Mutations in a minibinder against Clostridiaceae LolA

A phenylalanine on a helix, close to a strand edge, marks the binding site on the outer membrane lipoprotein carrier protein LolA from Clostridiaceae. The binder was a 74-residue miniprotein. Structures and changes in binding all came from computation, and none was measured experimentally.

Target sequence: MTRFKKMKSYSCNVEYTIKNPRCTTVQKATLKSEGQGNIELKFDDGRIFKYSNKDIVLSNENTKEKFTLSKEFDKFYKLSFMENIRELLLLNGENMKVIYNKEKSLGYLEIEYQLYDNNKELNKCKLFINTENSIPVEMIIFDDTGEERIKVDYSNFVVSKLVR

Starting binder: MLEKIERQLRLAPEILHFEQGDRFTLRVLREEPDPDEPGVRRLYIEVLFESGKRLYIVVKVRGDEVLEISKDEN

Folding the sequences together gives this model.
Amino acid sequence: MTRFKKMKSYSCNVEYTIKNPRCTTVQKATLKSEGQGNIELKFDDGRIFKYSNKDIVLSNENTKEKFTLSKEFDKFYKLSFMENIRELLLLNGENMKVIYNKEKSLGYLEIEYQLYDNNKELNKCKLFINTENSIPVEMIIFDDTGEERIKVDYSNFVVSKLVR
Amino acid sequence: MLEKIERQLRLAPEILHFEQGDRFTLRVLREEPDPDEPGVRRLYIEVLFESGKRLYIVVKVRGDEVLEISKDEN
């Protein structure tokens, strides 16, 4: 947990499995965080989402379209960022459910916590962390009926800087 | 202009309207000059989803370029 809590700059590959009212889609991206709220998602399909302190710049390399969104629109992708996970774990405090698991010869920590955005579709998270290196492996987000709505699979995780 | 805005809203449906999907129609409710930025206009747009739910947005444009999309304040 020490490395996870001190992470300042990092990069990884993420795979989002997303269930919405019409279908299930899979999106693959590279996630990079430089600290101080600057986060980039670069999707394999050419879309780029650049987060800053107050907005999100969306662009598409293939169409050359670019525009700015208010950060309040994003209810979902931000949940997968280490900065947001750390904040939510602090807010949940003792209300988190933590289970150590050793199945499949891998030690991992399972953390279950509530989301407080009053969003019926994105109600609760379950986070899996590799106990050997404190790196996230997978996150699952559930709706208020307990159905899985989003799965985030992390790979190739690299920590560039640690917070002191 | 509405076709361009519609295309841009479809770039990140999960950000803009995760619960409603990406089938919607747009209607311009009004348009006015931006009080702070010369040459910029604000389009107030109703997004009507196939479910019947509605989202109200403000789109800043300059010429034929979309600069910013935000939620209509209240």

The binder's first helix lay against target F67, its next loop reached the phenylalanine, target F73, and its fourth strand paired with target T68 and S70. Each design was compared with the parent sequence, the best so far. Mutated positions always belong to the binder.

1. With I to L at position 15 and L to G at position 16, predicted affinity was about unchanged. I15 had packed against target F49, L69, F73, D74 and Y77, whereas L15 made no lasting contact, and G16 gave up target F73. The binder shifted, bringing its P13 onto target F49 and L69, which may have compensated. The parent sequence was kept.

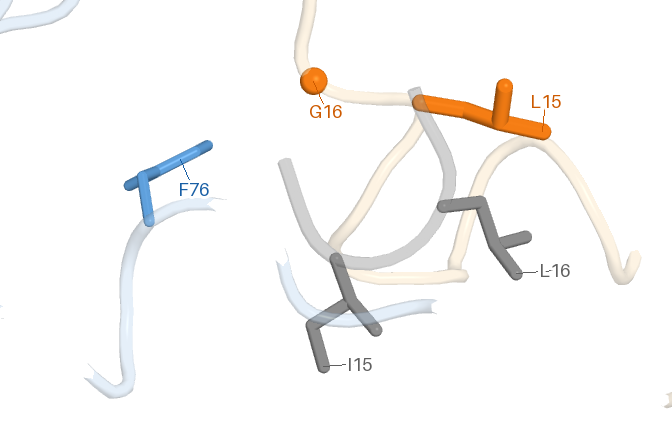
I to L at 15 and L to G at 16 near target F76, with the old binder overlaid on the new pose, old side chains gray, new ones orange and target residues blue. These views use one predicted model apiece and draw its polar contacts as dashes; the text counts only contacts that most of the models share.

2. E to K at position 14 with K to F at position 71 was predicted to weaken binding, and was dropped. K14 lost the glutamate's hydrogen bond to target Q27 and its packing on target I18. F71 still lay against target E72 and F73 and removed a like charge near target K75, so position 14 seemed the likelier cause.

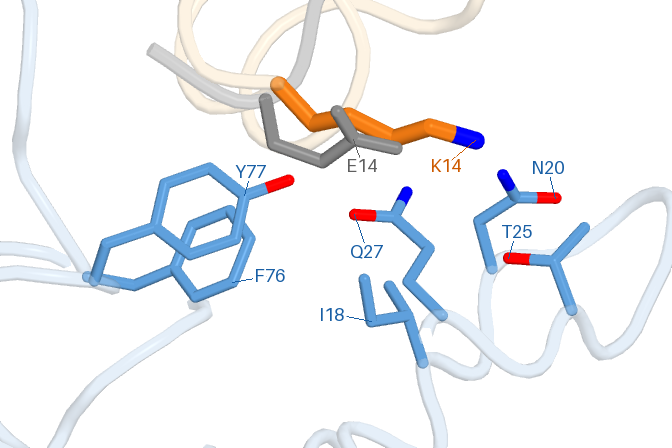
E to K at 14, with target I18, Q27 and F76.

3. The design with R to Y at position 7, Q to D at 8, D to N at 22 and I to L at 57 was predicted to bind worse, and was discarded. It could not be placed reliably on the target. Removing the charges that formed salt bridges from binder R7 to target E65 and binder D22 to target R22 may have contributed.

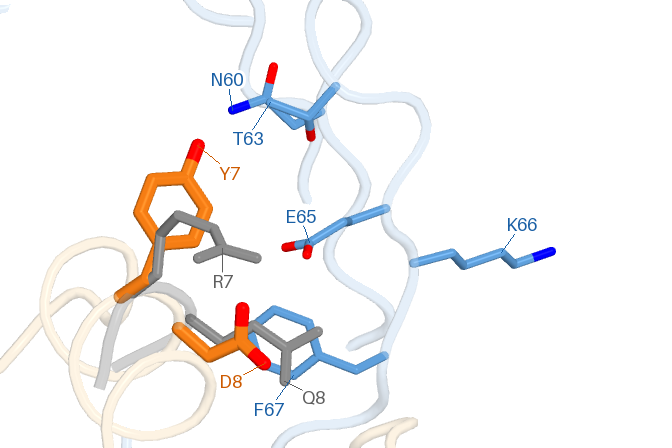
R to Y at 7 and Q to D at 8, with target E65 and F67.

4. D to E at position 22 and R to K at 23 left predicted binding much as it was. E22 touched target R22 without the former salt bridge, while K23 no longer held a positive charge beside that arginine. The effects may have cancelled, and the parent sequence stood.

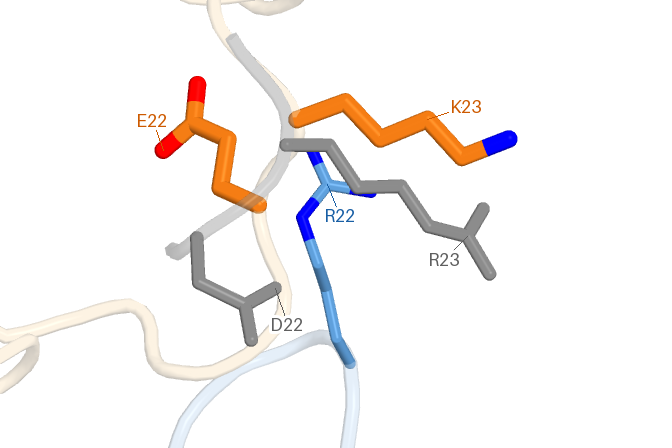
D to E at 22 and R to K at 23, with target R22.

5. Predicted affinity fell sharply with E to M at position 14, R to V at 23, I to N at 57 and L to I at 67. No dependable pose emerged, and the set was rejected. Methionine could not replace the glutamate's hydrogen bond to target Q27, and asparagine was a polar substitute for an isoleucine lying on target F73; either might have mattered.

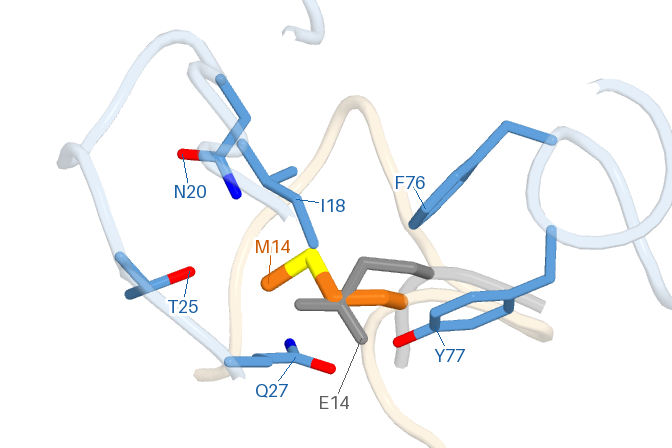
E to M at 14, with target I18, Q27 and F76.

6. Q to I at position 8 with F to K at 18 made the design far less likely to bind, by the model, and neither was kept. The complex was too uncertain to assign contacts. Binder F18 had sat among target I18, E121, L122 and I150, a largely hydrophobic patch that would probably suit a charged lysine poorly.

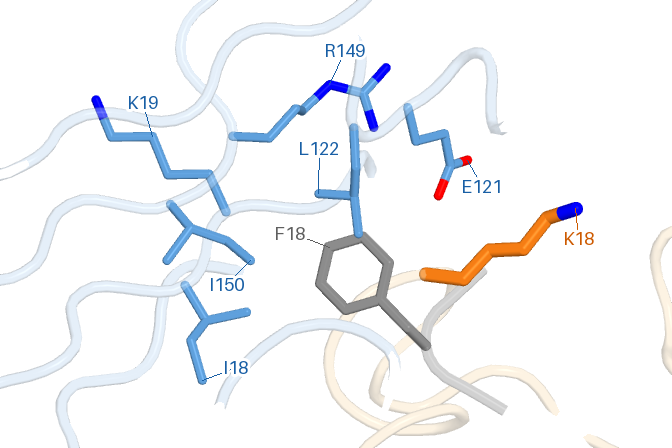
F to K at 18, with target I18, E121, L122 and I150.

7. Q to I at position 8 with A to N at 12 was predicted to strengthen binding, and this became the parent sequence. I8 kept the contact with target F67 and added target E65, while N12 packed on target L58 rather than F49. Binder E14 gained a salt bridge to target R47, and binder F18 and Q20 formed backbone hydrogen bonds with target N20. Since I8 was tolerated here, K18 was the probable liability in design 6.

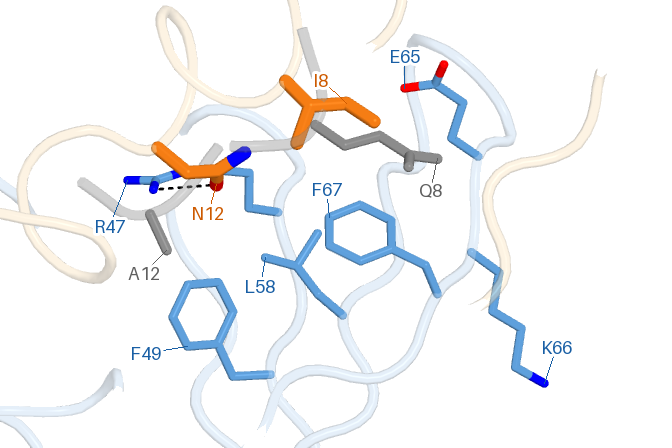
Q to I at 8 and A to N at 12, with target F49, L58, E65 and F67.

8. With L to D at position 11, R to E at 27, E to R at 68 and S to A at 70, predicted affinity rose, and all four were carried forward. E68 had only packed on target T68, whereas R68 also reached target S70 and formed a salt bridge with target D55. That charge pairing was the most plausible gain, because D11 lost a backbone hydrogen bond to target R47, A70 only grazed the target and E27 had no lasting contact.

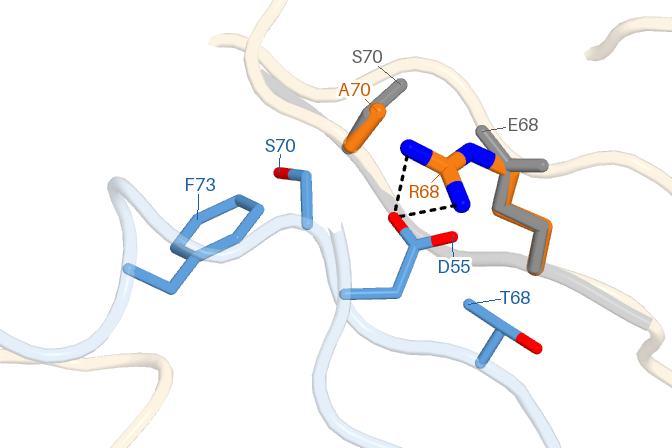
E to R at 68 and S to A at 70, with target D55, T68, S70 and F73.

9. I to Y at position 15, F to Y at 18, L to M at 55 and V to D at 66 were together predicted to diminish binding greatly, and were abandoned. Y15 and M55 gained contacts, but Y18 lost target R149, I150 and the backbone hydrogen bond to target N20, and D66 left target F67. Polar groups at 18 and 66 may have been poor matches for those hydrophobic partners.

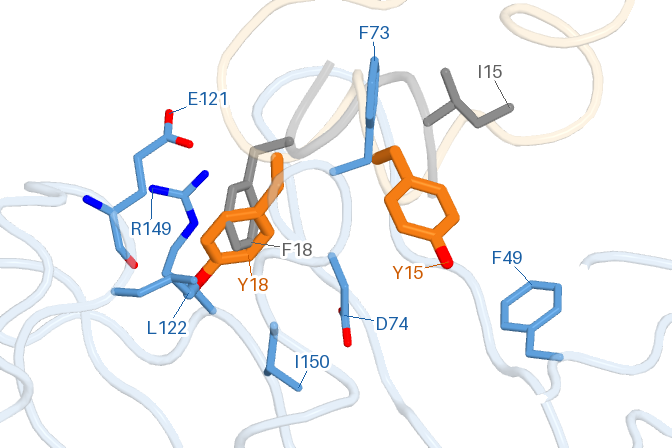
I to Y at 15 and F to Y at 18, with target F49, F73, L122 and I150.

10. D to Q at position 11, I to M at 15, H to F at 17 and E to Q at 19 had little net effect on predicted affinity, so the parent sequence remained. M15 preserved the packing on target L69 and F73, and F17 exchanged target F73 and K75 for L122. Q19 removed a like charge near target E121 but, like Q11, only brushed the target.

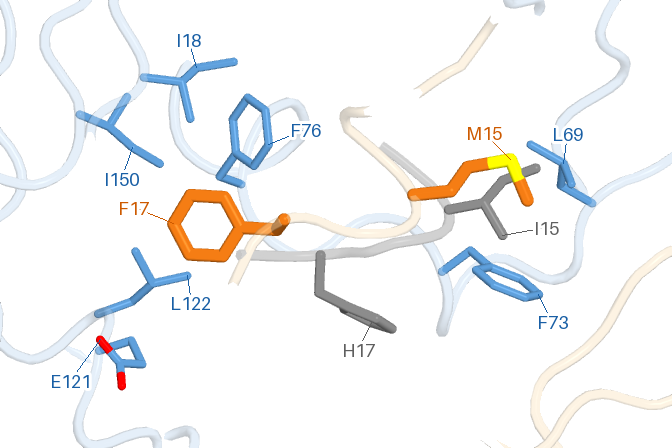
I to M at 15 and H to F at 17, with target L69, F73 and L122.

11. The combination of I to S at position 8, E to S at 19 and A to G at 70 was predicted to bind worse, and was set aside. The contacts did not clearly explain this, as S8 still touched target F67 and S19 shed the charge near target E121. Serine may have covered the ring less well, or glycine loosened the binder's strand.

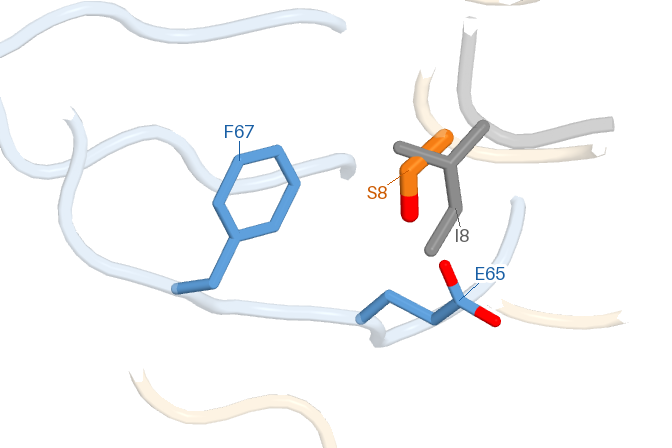
I to S at 8, with target E65 and F67.

12. Predicted affinity fell steeply with N to K at position 12, K to E at 53, V to S at 66 and R to S at 68. The design had no trustworthy pose and was dropped. In the parent sequence, N12 hydrogen-bonded to target R47, V66 packed on target F67, and K53 and R68 formed salt bridges with target E121 and D55. The new K12 and E53 would each have faced a like charge.

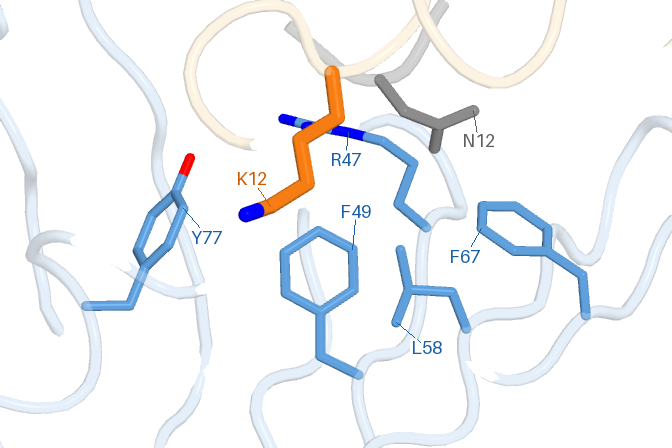
N to K at 12, with target R47, F49 and L58.

13. D to V at position 11 with E to Y at 14 was predicted to weaken binding, and was not retained. Position 11 made only marginal contact either way. Y14 packed on target F76 but lost the salt bridge to target R47 and the contacts with target F49 and Y77, again suggesting a preference for glutamate.

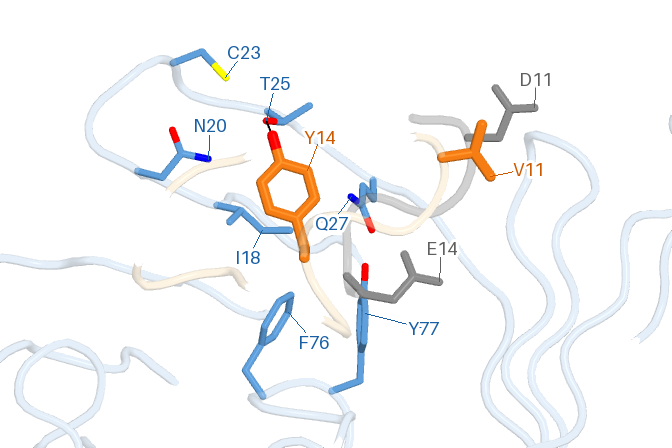
D to V at 11 and E to Y at 14, with target I18, Q27, F76 and Y77.

14. With L to F at position 67, A to L at 70 and K to V at 71, the design was less likely to bind, by the model, and the parent sequence stayed. Backbone pairing with target T68 persisted, and V71 still packed on target E72 and F73 without the like charge near target K75. Binder I15 replaced binder V66 on target F67, but the contacts offered no clear cause.

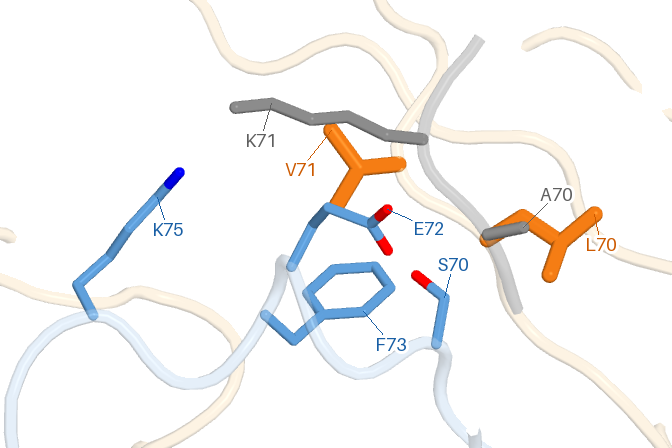
A to L at 70 and K to V at 71, with target S70, E72, F73 and K75.

15. R to S at position 10, E to Q at 19 and S to N at 51 were predicted to boost binding, giving a new parent sequence. Where E19 had placed a like charge near target E121, Q19 packed on target E121 and N20 and hydrogen-bonded to the backbone of target K19. Neither S10 nor N51 made lasting contact. Q19 may have helped, but design 10 had carried it without those interactions or a net gain, so any benefit probably depended on context.

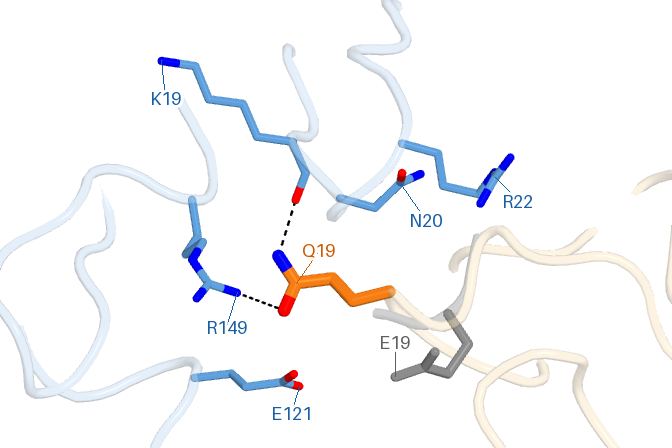
E to Q at 19, with target K19, N20 and E121.

16. N to E at position 12, I to P at 15, L to E at 16 and R to Y at 68 were predicted to bind far worse, and were rejected. E12 gained a salt bridge to target R47, but the binder shifted. P15 kept only target F73, losing F49, L69 and D74; E16 traded target L69 and F73 for a backbone hydrogen bond to target N119; and Y68 lost the salt bridge to target D55. These losses probably outweighed the gains.

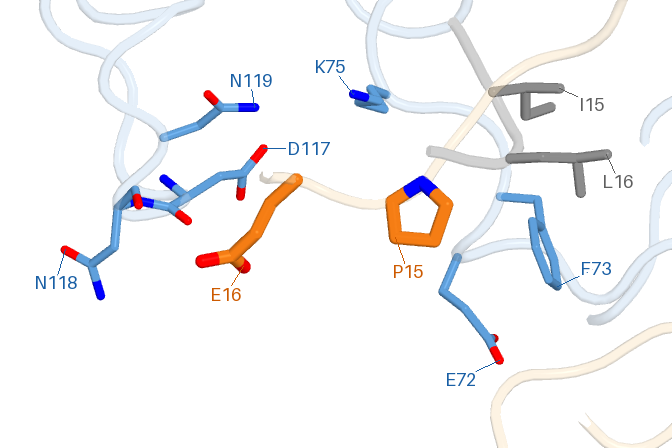
I to P at 15 and L to E at 16, with the old binder overlaid on the new pose, near target F73 and N119.

The best sequence was design 15, which included the mutations of designs 7 and 8. It had a confidently modelled interface and was predicted to bind far better than the start.

Final binder: MLEKIERILSDNPEILHFQQGDRFTLEVLREEPDPDEPGVRRLYIEVLFENGKRLYIVVKVRGDEVLRIAKDEN

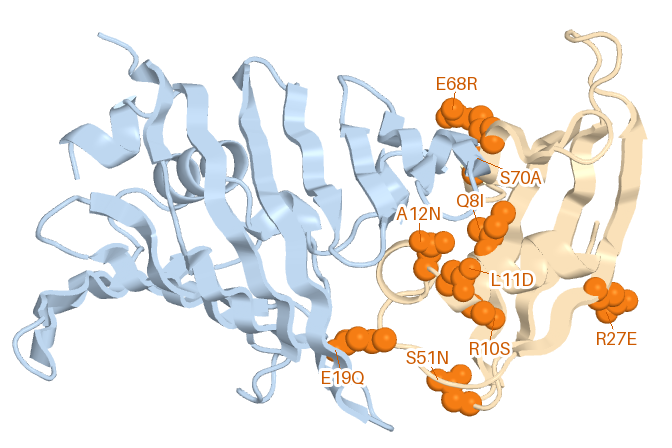
The final complex, with the target pale blue, the binder pale orange and side chains that differ from the start as orange spheres.

Because mutations came in groups, preferences at single positions remained inferences. The predictions favored aliphatic binder residues at 15, 16, 57 and 69 around target F73, and at 8 and 66 on target F67, although lost packing at 15 and 16 was tolerated once with a shifted pose. They favored phenylalanine at 18 against target L122 and I150, with backbone pairing from binder 67 and 69 to the target strand. Among polar contacts, they favored glutamate at 14 for target T25 and Q27, asparagine at 12 for target R47 and, in context, glutamine at 19 beside target E121. Salt bridges joined binder R7, D22 and R68 to target E65, R22 and D55, respectively. The predictions argued against replacing binder E14 or R68, putting lysine or tyrosine at 18, putting proline or tyrosine at 15, or introducing polar side chains at 57 or 66.